Reshaping a nanobody against a Winogradskyella lipocalin-like protein

The starting design is a 119-residue nanobody that sits against its target, a lipocalin-like domain-containing protein from Winogradskyella, mainly through its CDR3 loop. Every structure and outcome here is a computed prediction, with nothing measured in a lab.

Target sequence: MRTSIYTLLLLLLFTSCKNENVENSKSVNESKPSEQSTETPLEGNWEMIGFYNYKDNKVIDSFRTNEGYRQVKMFNKNKVMWSKLVPTDSIEWFGYGSYTATDSTLTEQMQYGSSVMNQIIAEQKEFNYKLVVTKNTFSQIRTDDEGNAVYSENYRRIN

Starting nanobody: EVQLQESGGGLVQAGGSLRLSCAASGRTSLIYASGWFRQAPGKEREFVAEILLIKSRTYYADSVKGRFTISRDNAKNTVYLQMNSLKPEDTAVYYCAARIPFGPGYAYWGQGTQVTVSS

Modelled complex:
Amino acid sequence: MRTSIYTLLLLLLFTSCKNENVENSKSVNESKPSEQSTETPLEGNWEMIGFYNYKDNKVIDSFRTNEGYRQVKMFNKNKVMWSKLVPTDSIEWFGYGSYTATDSTLTEQMQYGSSVMNQIIAEQKEFNYKLVVTKNTFSQIRTDDEGNAVYSENYRRIN
Amino acid sequence: EVQLQESGGGLVQAGGSLRLSCAASGRTSLIYASGWFRQAPGKEREFVAEILLIKSRTYYADSVKGRFTISRDNAKNTVYLQMNSLKPEDTAVYYCAARIPFGPGYAYWGQGTQVTVSS
């Protein structure tokens, strides 16, 4: 169930990319469009594998995804979407927006989402994180005003 | 950011009552659920109670059901834990915590308040 929609969207995205705008400009295939210099390391689909809290002396263990919780994030070149399943509540959770990333930072501009997310977005839509990313994992780390870590979302690449 | 501050802890005799408060400040609109945890010396932190602020549903650990009640005052951005029929084994540092939409667990935690139940 979880993979059918995302798998279909991935195939359509690749098909659309093959289908269109870049290839139709045959006379300009030598001059690259002046877009972003590199693909971001976040492109692809990711599933959360851990959530850690950071505090001075003690850390309460965070939820592990094996308790029926699931959260998936999808990034393309400049867009992000996510959804989560929380088995103990019936609230819908999803968001969509734009993002930028460097080797060490992630900034999301949320545009819309589920009902609760829209209330949050109405008050603030920009979310900033420290980023630690490899080919197959990433962590997004929320910091306080002094730069100390508060919590991290930790993901593994699906594809 | 979100900040949480507990109050109301103290020393009480077994069978007595205390009410803990958790005042939230900052971006409190992020909070959709609040909970209480406790940690006794040498023990792991354990769940006590949770209230879903958007649905007013409550959940309790078995060890406190019928004795503890979690409630809220939205106008004050405050969540309460009423603790009745206290036992010496309820002695612990009590922490409030808040859940936000961006992750599965509790993202923000207070500093803790000591509850000591004497026999």

Residues are numbered sequentially along each chain, without an antibody numbering scheme. In CDR3, Pro101 and Phe102 meet a hydrophobic patch formed by the target's Trp93, Met117, Ile120 and Phe127. The binder's Pro104 rests on another, made of target Met48, Phe51, Phe63 and Tyr69, while the loop's backbone hydrogen bonds to target Lys84 and Asn53. Each step mutates the current lead, meaning the best design so far.

What do Ser29Trp in CDR1 and Gly105Val in CDR3 do together?

Result: The pair is predicted to be deleterious. Ser29 only grazes target Ile120 and Glu123, as Gly105 does target Phe51. With both enlarged, the nanobody cannot be placed reliably, so there are no new contacts to show which mutation is responsible.

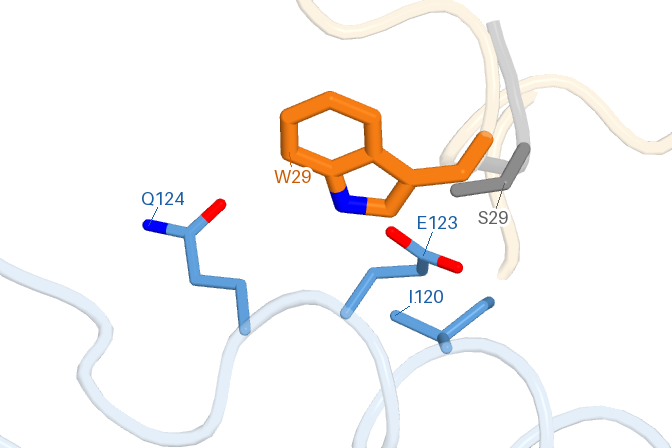
Ser29Trp near target Ile120, Glu123 and Gln124, with the old side chain in gray, the new one in orange and the target's residues in blue. These views use one predicted model apiece and draw its polar contacts as dashes; the discussion ignores those that don't recur across predictions.

How about Arg27Tyr in CDR1 with Gly103Ile in CDR3?

Result: This step is also predicted to be deleterious. Removing Arg27 might ease repulsion from target Arg142, but the binding mode becomes uncertain. Gly103 makes a backbone hydrogen bond to target Lys84, and a branched side chain may not fit so close to the surface.

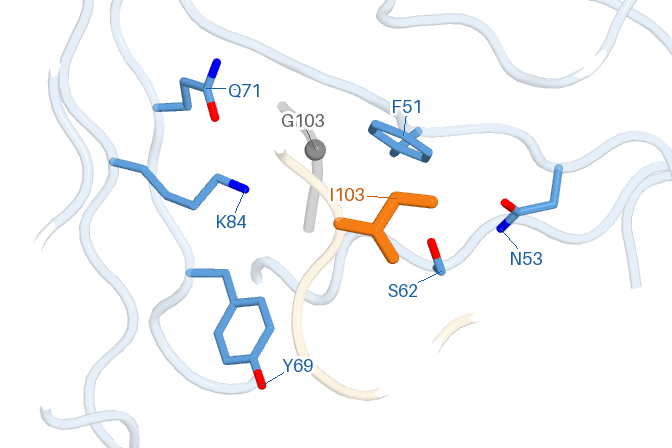
Gly103Ile among target residues including Phe51, Tyr69 and Lys84.

What happens with Leu53Arg in CDR2?

Result: The mutation is predicted to be deleterious. Leu53 has no consistent partner, whereas the arginine forms a salt bridge with target Glu123, and the binder's Tyr32 gains contact with target Val116. These contacts do not explain the loss, a reminder that an added salt bridge need not improve a design.

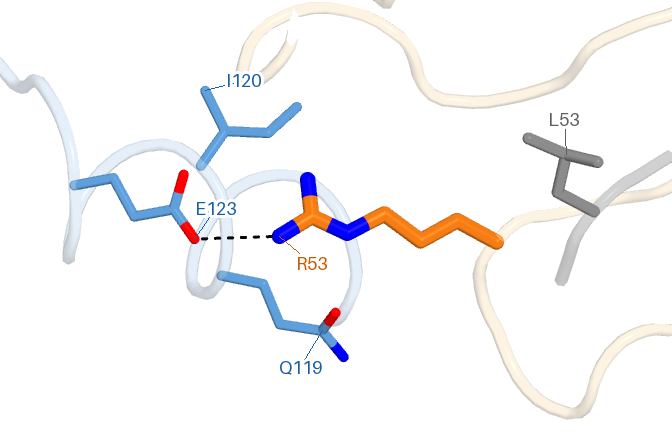
Leu53Arg beside target Gln119, Ile120 and Glu123.

What comes of Leu30Ile in CDR1 plus Gly103Ala?

Result: The combination is predicted to be beneficial, and it becomes the current lead. Where Leu30 skims target Ile120, Ile30 settles against both Ile120 and Phe127. Ala103 keeps the backbone bond to target Lys84 and adds contact with Phe51. Both mutations plausibly improve hydrophobic fit, though their contributions cannot be separated.

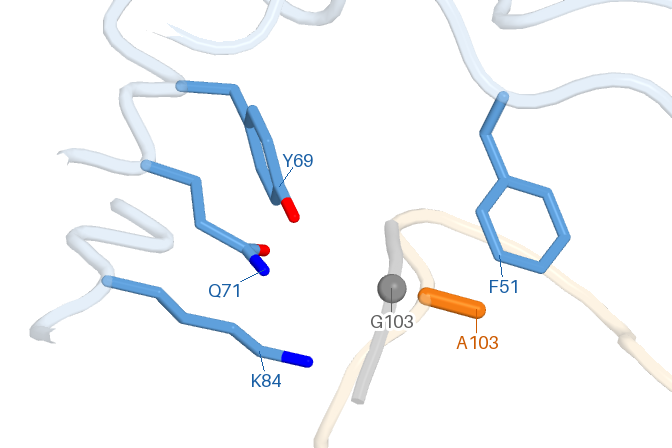
Gly103Ala with target Phe51, Tyr69, Gln71 and Lys84.

How does the design respond to Arg27Gln and Ala103Met?

Result: They are predicted to be strongly deleterious. In the current lead, Arg27 hydrogen bonds to target Gln124 and Ala103 lies against target Phe51; the variant has no dependable placement. Position 103 may have room only for a small residue, but both larger replacements come with the loss of Arg27.

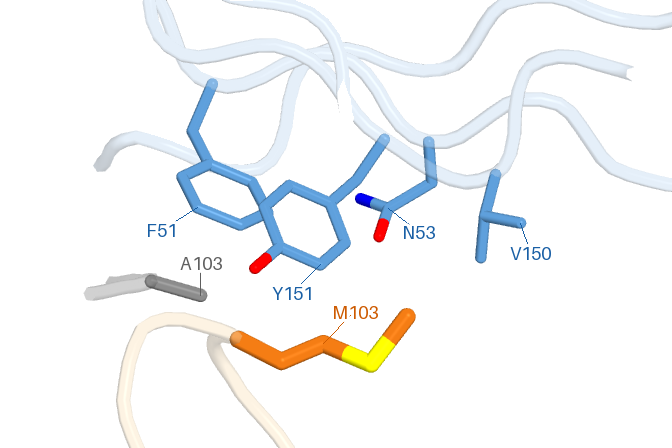
Ala103Met with target Phe51, Asn53, Val150 and Tyr151.

What if Arg27Gly, Ile100Thr and Pro104Lys arrive together?

Result: The trio is predicted to be strongly deleterious, and the interface is left undefined. Besides removing Arg27, it puts a polar residue where Ile100 meets target Tyr151 and a charge where Pro104 meets a largely aromatic patch. Burying those groups could be costly.

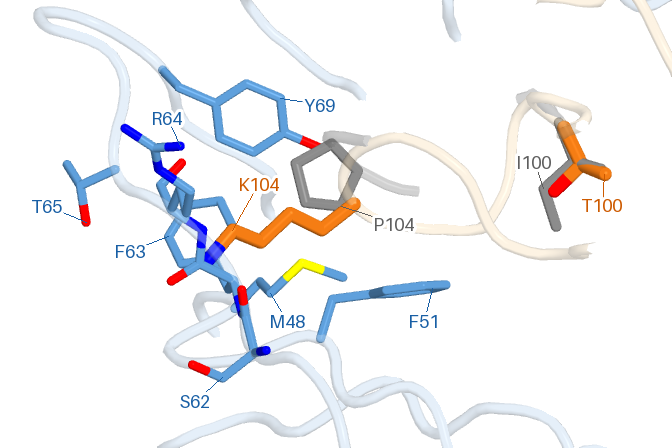
Pro104Lys and Ile100Thr laid onto the earlier design's pose, with target residues including Met48, Phe51, Phe63 and Tyr69.

What about Pro101Ile, Pro104Ile and Gly105Leu, all in CDR3?

Result: This set is predicted to be beneficial, and all three enter the current lead. The nanobody shifts on the target. Ile101 retains contact with target Ile120, gives up Trp93 and Met117, and trades a backbone bond to Lys84 for one to Tyr151. Ile104 holds on to target Phe51, Phe63 and Tyr69 but leaves Met48. Leu105, replacing a glycine with no stable contact, lies across target Phe51, Asn53, Asp61, Ser62 and Phe63.

CDR2 also joins in, with Ile54 against target Gln119 and Ile120 and Lys55 hydrogen bonded to target Ser115, while the binder's Glu1, Arg27 and Ser29 lose some packing. The extra surface covered by leucine is an appealing explanation, but any of these changes could contribute.

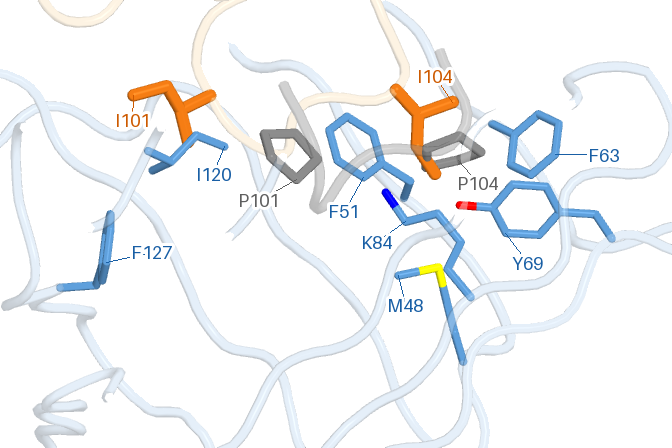
Pro104Ile and Pro101Ile with target residues including Phe51, Phe63, Tyr69 and Ile120.

What does Leu105Phe do on its own?

Result: It is predicted to be strongly deleterious. Leucine's fit beside target Phe51 and Phe63 gives way to a complex with no clear arrangement. Both side chains are hydrophobic, so the size or flat shape of the ring is the likely problem.

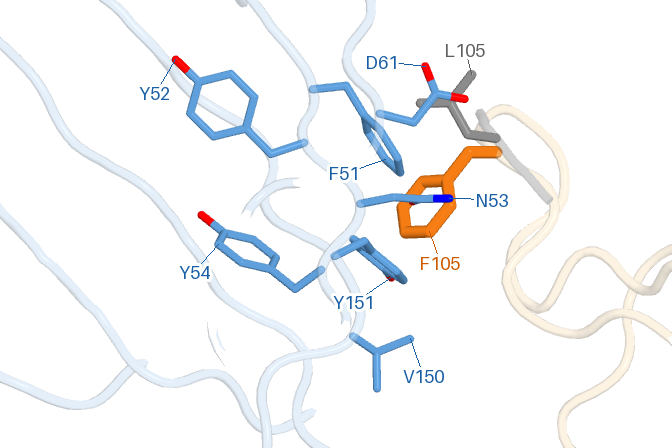
Leu105Phe laid onto the earlier design's pose, near target residues including Phe51, Asn53 and Asp61.

How do Phe102Leu and Tyr108Asn fare in CDR3?

Result: Their effect is predicted to be strongly deleterious. Phe102 nestles among target Trp82, Trp93, Met117, Ile120 and Phe127, while Tyr108 only brushes target Val150. That makes the lost phenylalanine the likelier cause, although the variant's structure is too uncertain to confirm it.

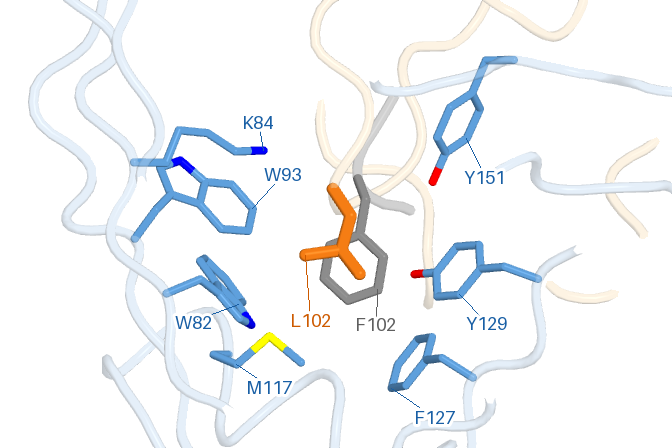
Phe102Leu among target residues including Trp82, Trp93, Met117 and Phe127.

And Ile104Met by itself?

Result: This single mutation is predicted to be strongly deleterious. Ile104 sits against target Phe51, Phe63 and Tyr69, and with methionine no trustworthy binding mode emerges. The patch may prefer a compact side chain, such as isoleucine or the earlier proline, to a long, flexible one.

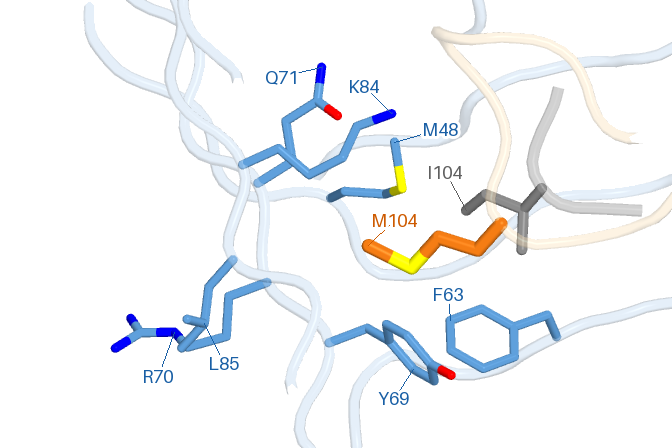
Ile104Met with target residues including Met48, Phe63 and Tyr69.

What follows from Arg57Ser in CDR2, together with Ile100Leu and Phe102Gly?

Result: The step is predicted to be strongly deleterious. Beforehand, Arg57 leans on target Ile91, and Ile100 on target Arg142 and Tyr151; afterward, the nanobody's position is unresolved. Glycine would leave the space around Phe102 empty, which is probably the most disruptive change.

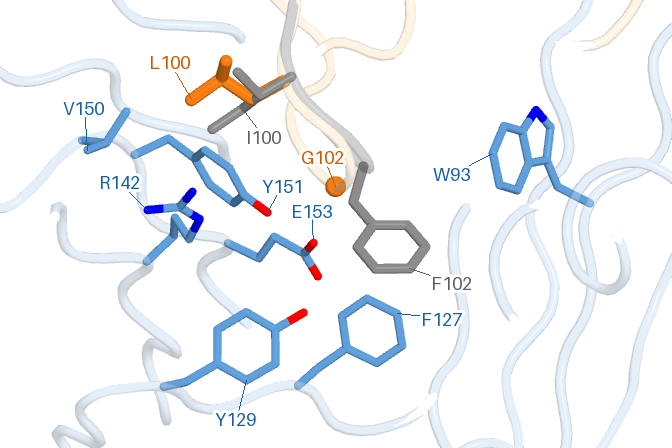
Phe102Gly and Ile100Leu laid onto the earlier design's pose, with target residues including Trp93, Phe127, Arg142 and Tyr151.

What is the effect of Phe102Tyr with Leu105Glu?

Result: This pairing is predicted to be strongly deleterious, again without a credible complex. Tyrosine would bring a hydroxyl into the hydrophobic surroundings of Phe102, and glutamate would put a negative charge where leucine meets target Phe51 and Asp61. Either could account for the loss.

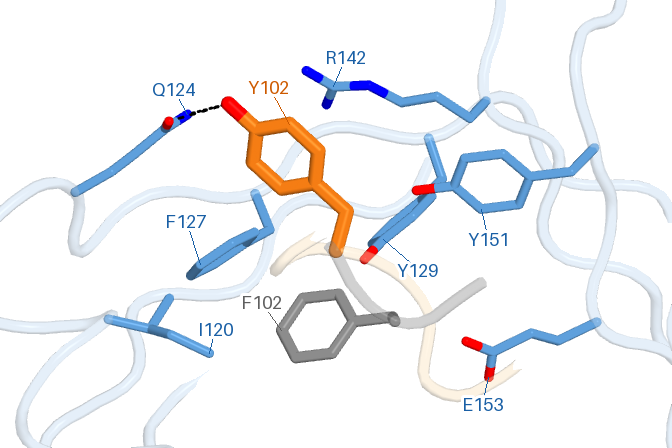
Phe102Tyr with target residues including Ile120, Phe127, Tyr129 and Tyr151.

How about Tyr32Phe in CDR1 alongside Ile104Pro?

Result: Together they are predicted to be strongly deleterious. Tyr32, which contacts target Trp93 and Val116, loses its hydroxyl, and proline returns to the position facing target Phe63 and Tyr69. The new contacts cannot be read with confidence. Proline may no longer suit the remodelled loop, or the hydroxyl may matter.

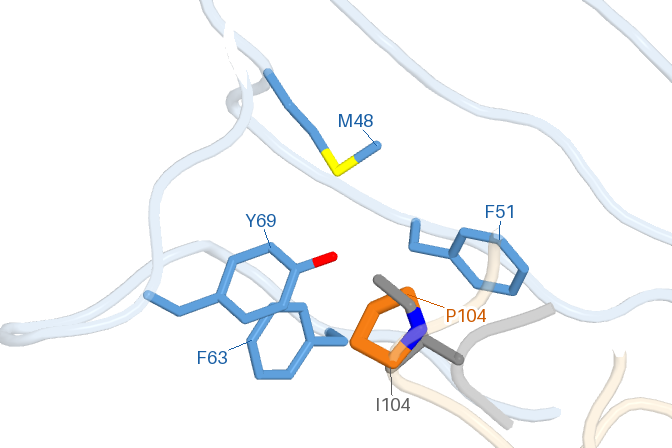
Ile104Pro with target Met48, Phe51, Phe63 and Tyr69.

What does Ala107Gln do near the end of CDR3?

Result: It is predicted to be beneficial and joins the current lead. Alanine scarcely reaches target Asn53 and Val150, while glutamine rests against both and hydrogen bonds to Asn53. The binder's Ala103 also regains contact with target Phe51. The gain belongs to this mutation alone, probably because a longer side chain brings its amide to a polar partner.

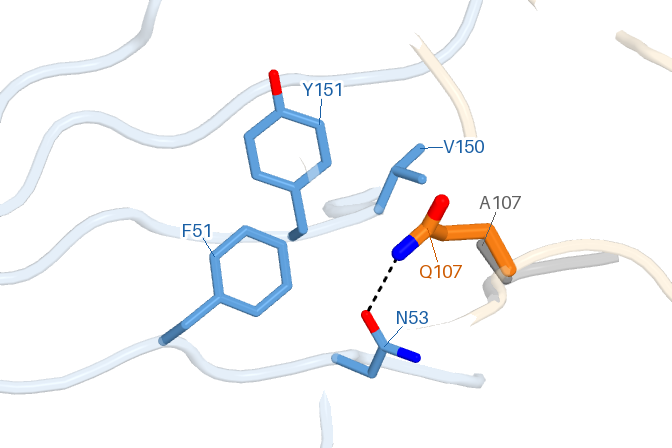
Ala107Gln with target Phe51, Asn53, Val150 and Tyr151.

What happens when Arg27Asn, Arg57Ser and Phe102Leu are combined?

Result: The combination is predicted to be strongly deleterious. Arg27's salt bridge to target Asp145 and Arg57's hydrogen bond to target Ser90 both disappear. Leu102 still reaches target Met117 and Phe127 but loses Trp82, Trp93 and Ile120, suggesting that it underfills the site. All three losses may count.

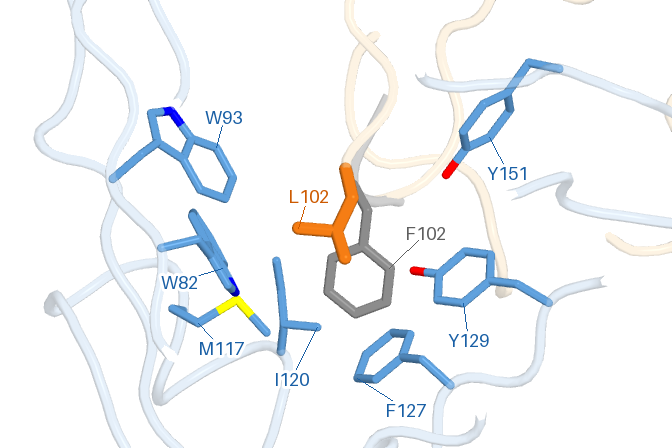
Phe102Leu with the old binder laid onto the new pose, among target residues including Trp82, Trp93, Met117 and Phe127.

Where do Ile30Leu and Leu105Glu take the design?

Result: They are predicted to be strongly deleterious, leaving no well-defined interface. By now Ile30 makes only glancing contact with target Arg142, whereas Leu105 is broadly engaged. Suspicion again falls on placing glutamate beside target Asp61 and its aromatic neighbours.

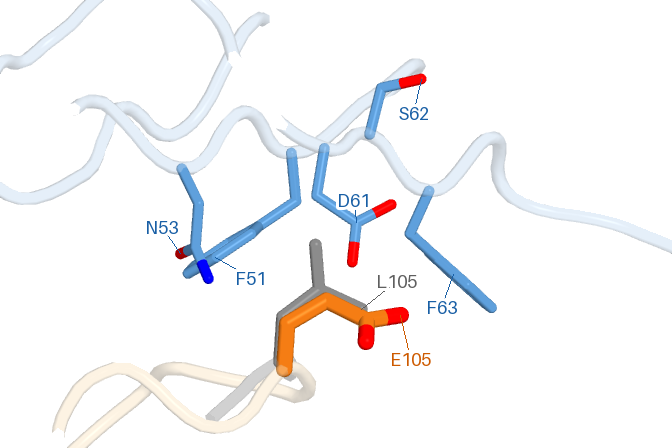
Leu105Glu laid onto the earlier design's pose, with target Phe51, Asn53, Asp61, Ser62 and Phe63.

What about Ser34Ile in CDR1 with Ile100Leu?

Result: The pair is predicted to be beneficial, and both are kept. Neither residue at position 34 makes lasting contact with the target. Leu100 stays against target Arg142 but leaves Tyr151, which the binder's Gln107 picks up. The contacts do not clearly explain the gain.

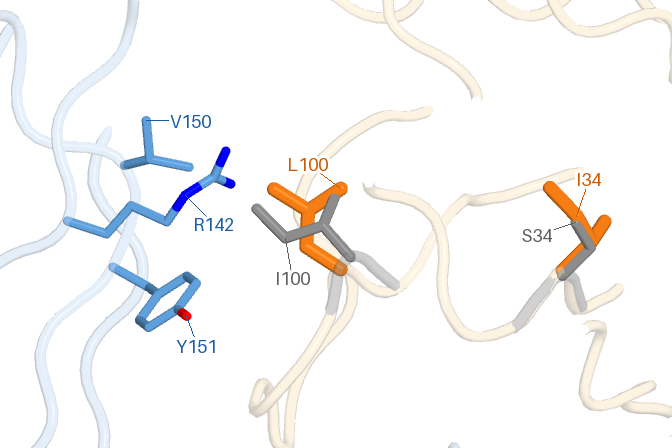
Ile100Leu and Ser34Ile with the old binder laid onto the new pose, showing target Arg142, Val150 and Tyr151.

That design is the best overall, predicted to be far better than the start and to have a confidently modelled interface. It carries Leu30Ile, Ser34Ile, Ile100Leu, Pro101Ile, Gly103Ala, Pro104Ile, Gly105Leu and Ala107Gln.

Final nanobody: EVQLQESGGGLVQAGGSLRLSCAASGRTSIIYAIGWFRQAPGKEREFVAEILLIKSRTYYADSVKGRFTISRDNAKNTVYLQMNSLKPEDTAVYYCAARLIFAILYQYWGQGTQVTVSS

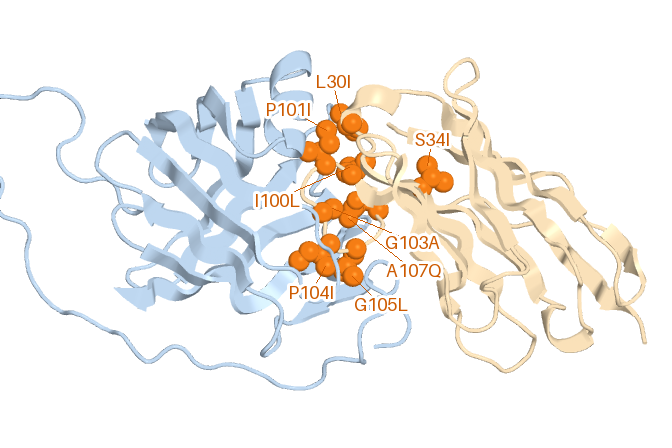
The final complex, with the target in pale blue, the binder in pale orange and side chains that differ from the start as orange spheres.

Against this target, the predictions favor a hydrophobic CDR3 with closely matched shapes. They favor phenylalanine at binder position 102, among target Trp82, Trp93, Met117, Ile120 and Phe127, although it is never mutated alone. Isoleucine at 104 and leucine at 105 cover the patch around target Phe51 and Phe63, supported by aliphatic residues at binder positions 100 and 101 and a small alanine at 103.

Around that core, the predictions favor polar side chains long enough to reach a partner. Gln107 bonding to target Asn53 is the clearest case, with less direct support for Arg27 near target Asp145 and Arg57 near target Ser90. They argue most directly against methionine at binder position 104, phenylalanine at 105 and arginine at 53. Steps with several mutations also suggest avoiding charge at 104 or 105, bulk at 103, and leucine, glycine or tyrosine in place of Phe102.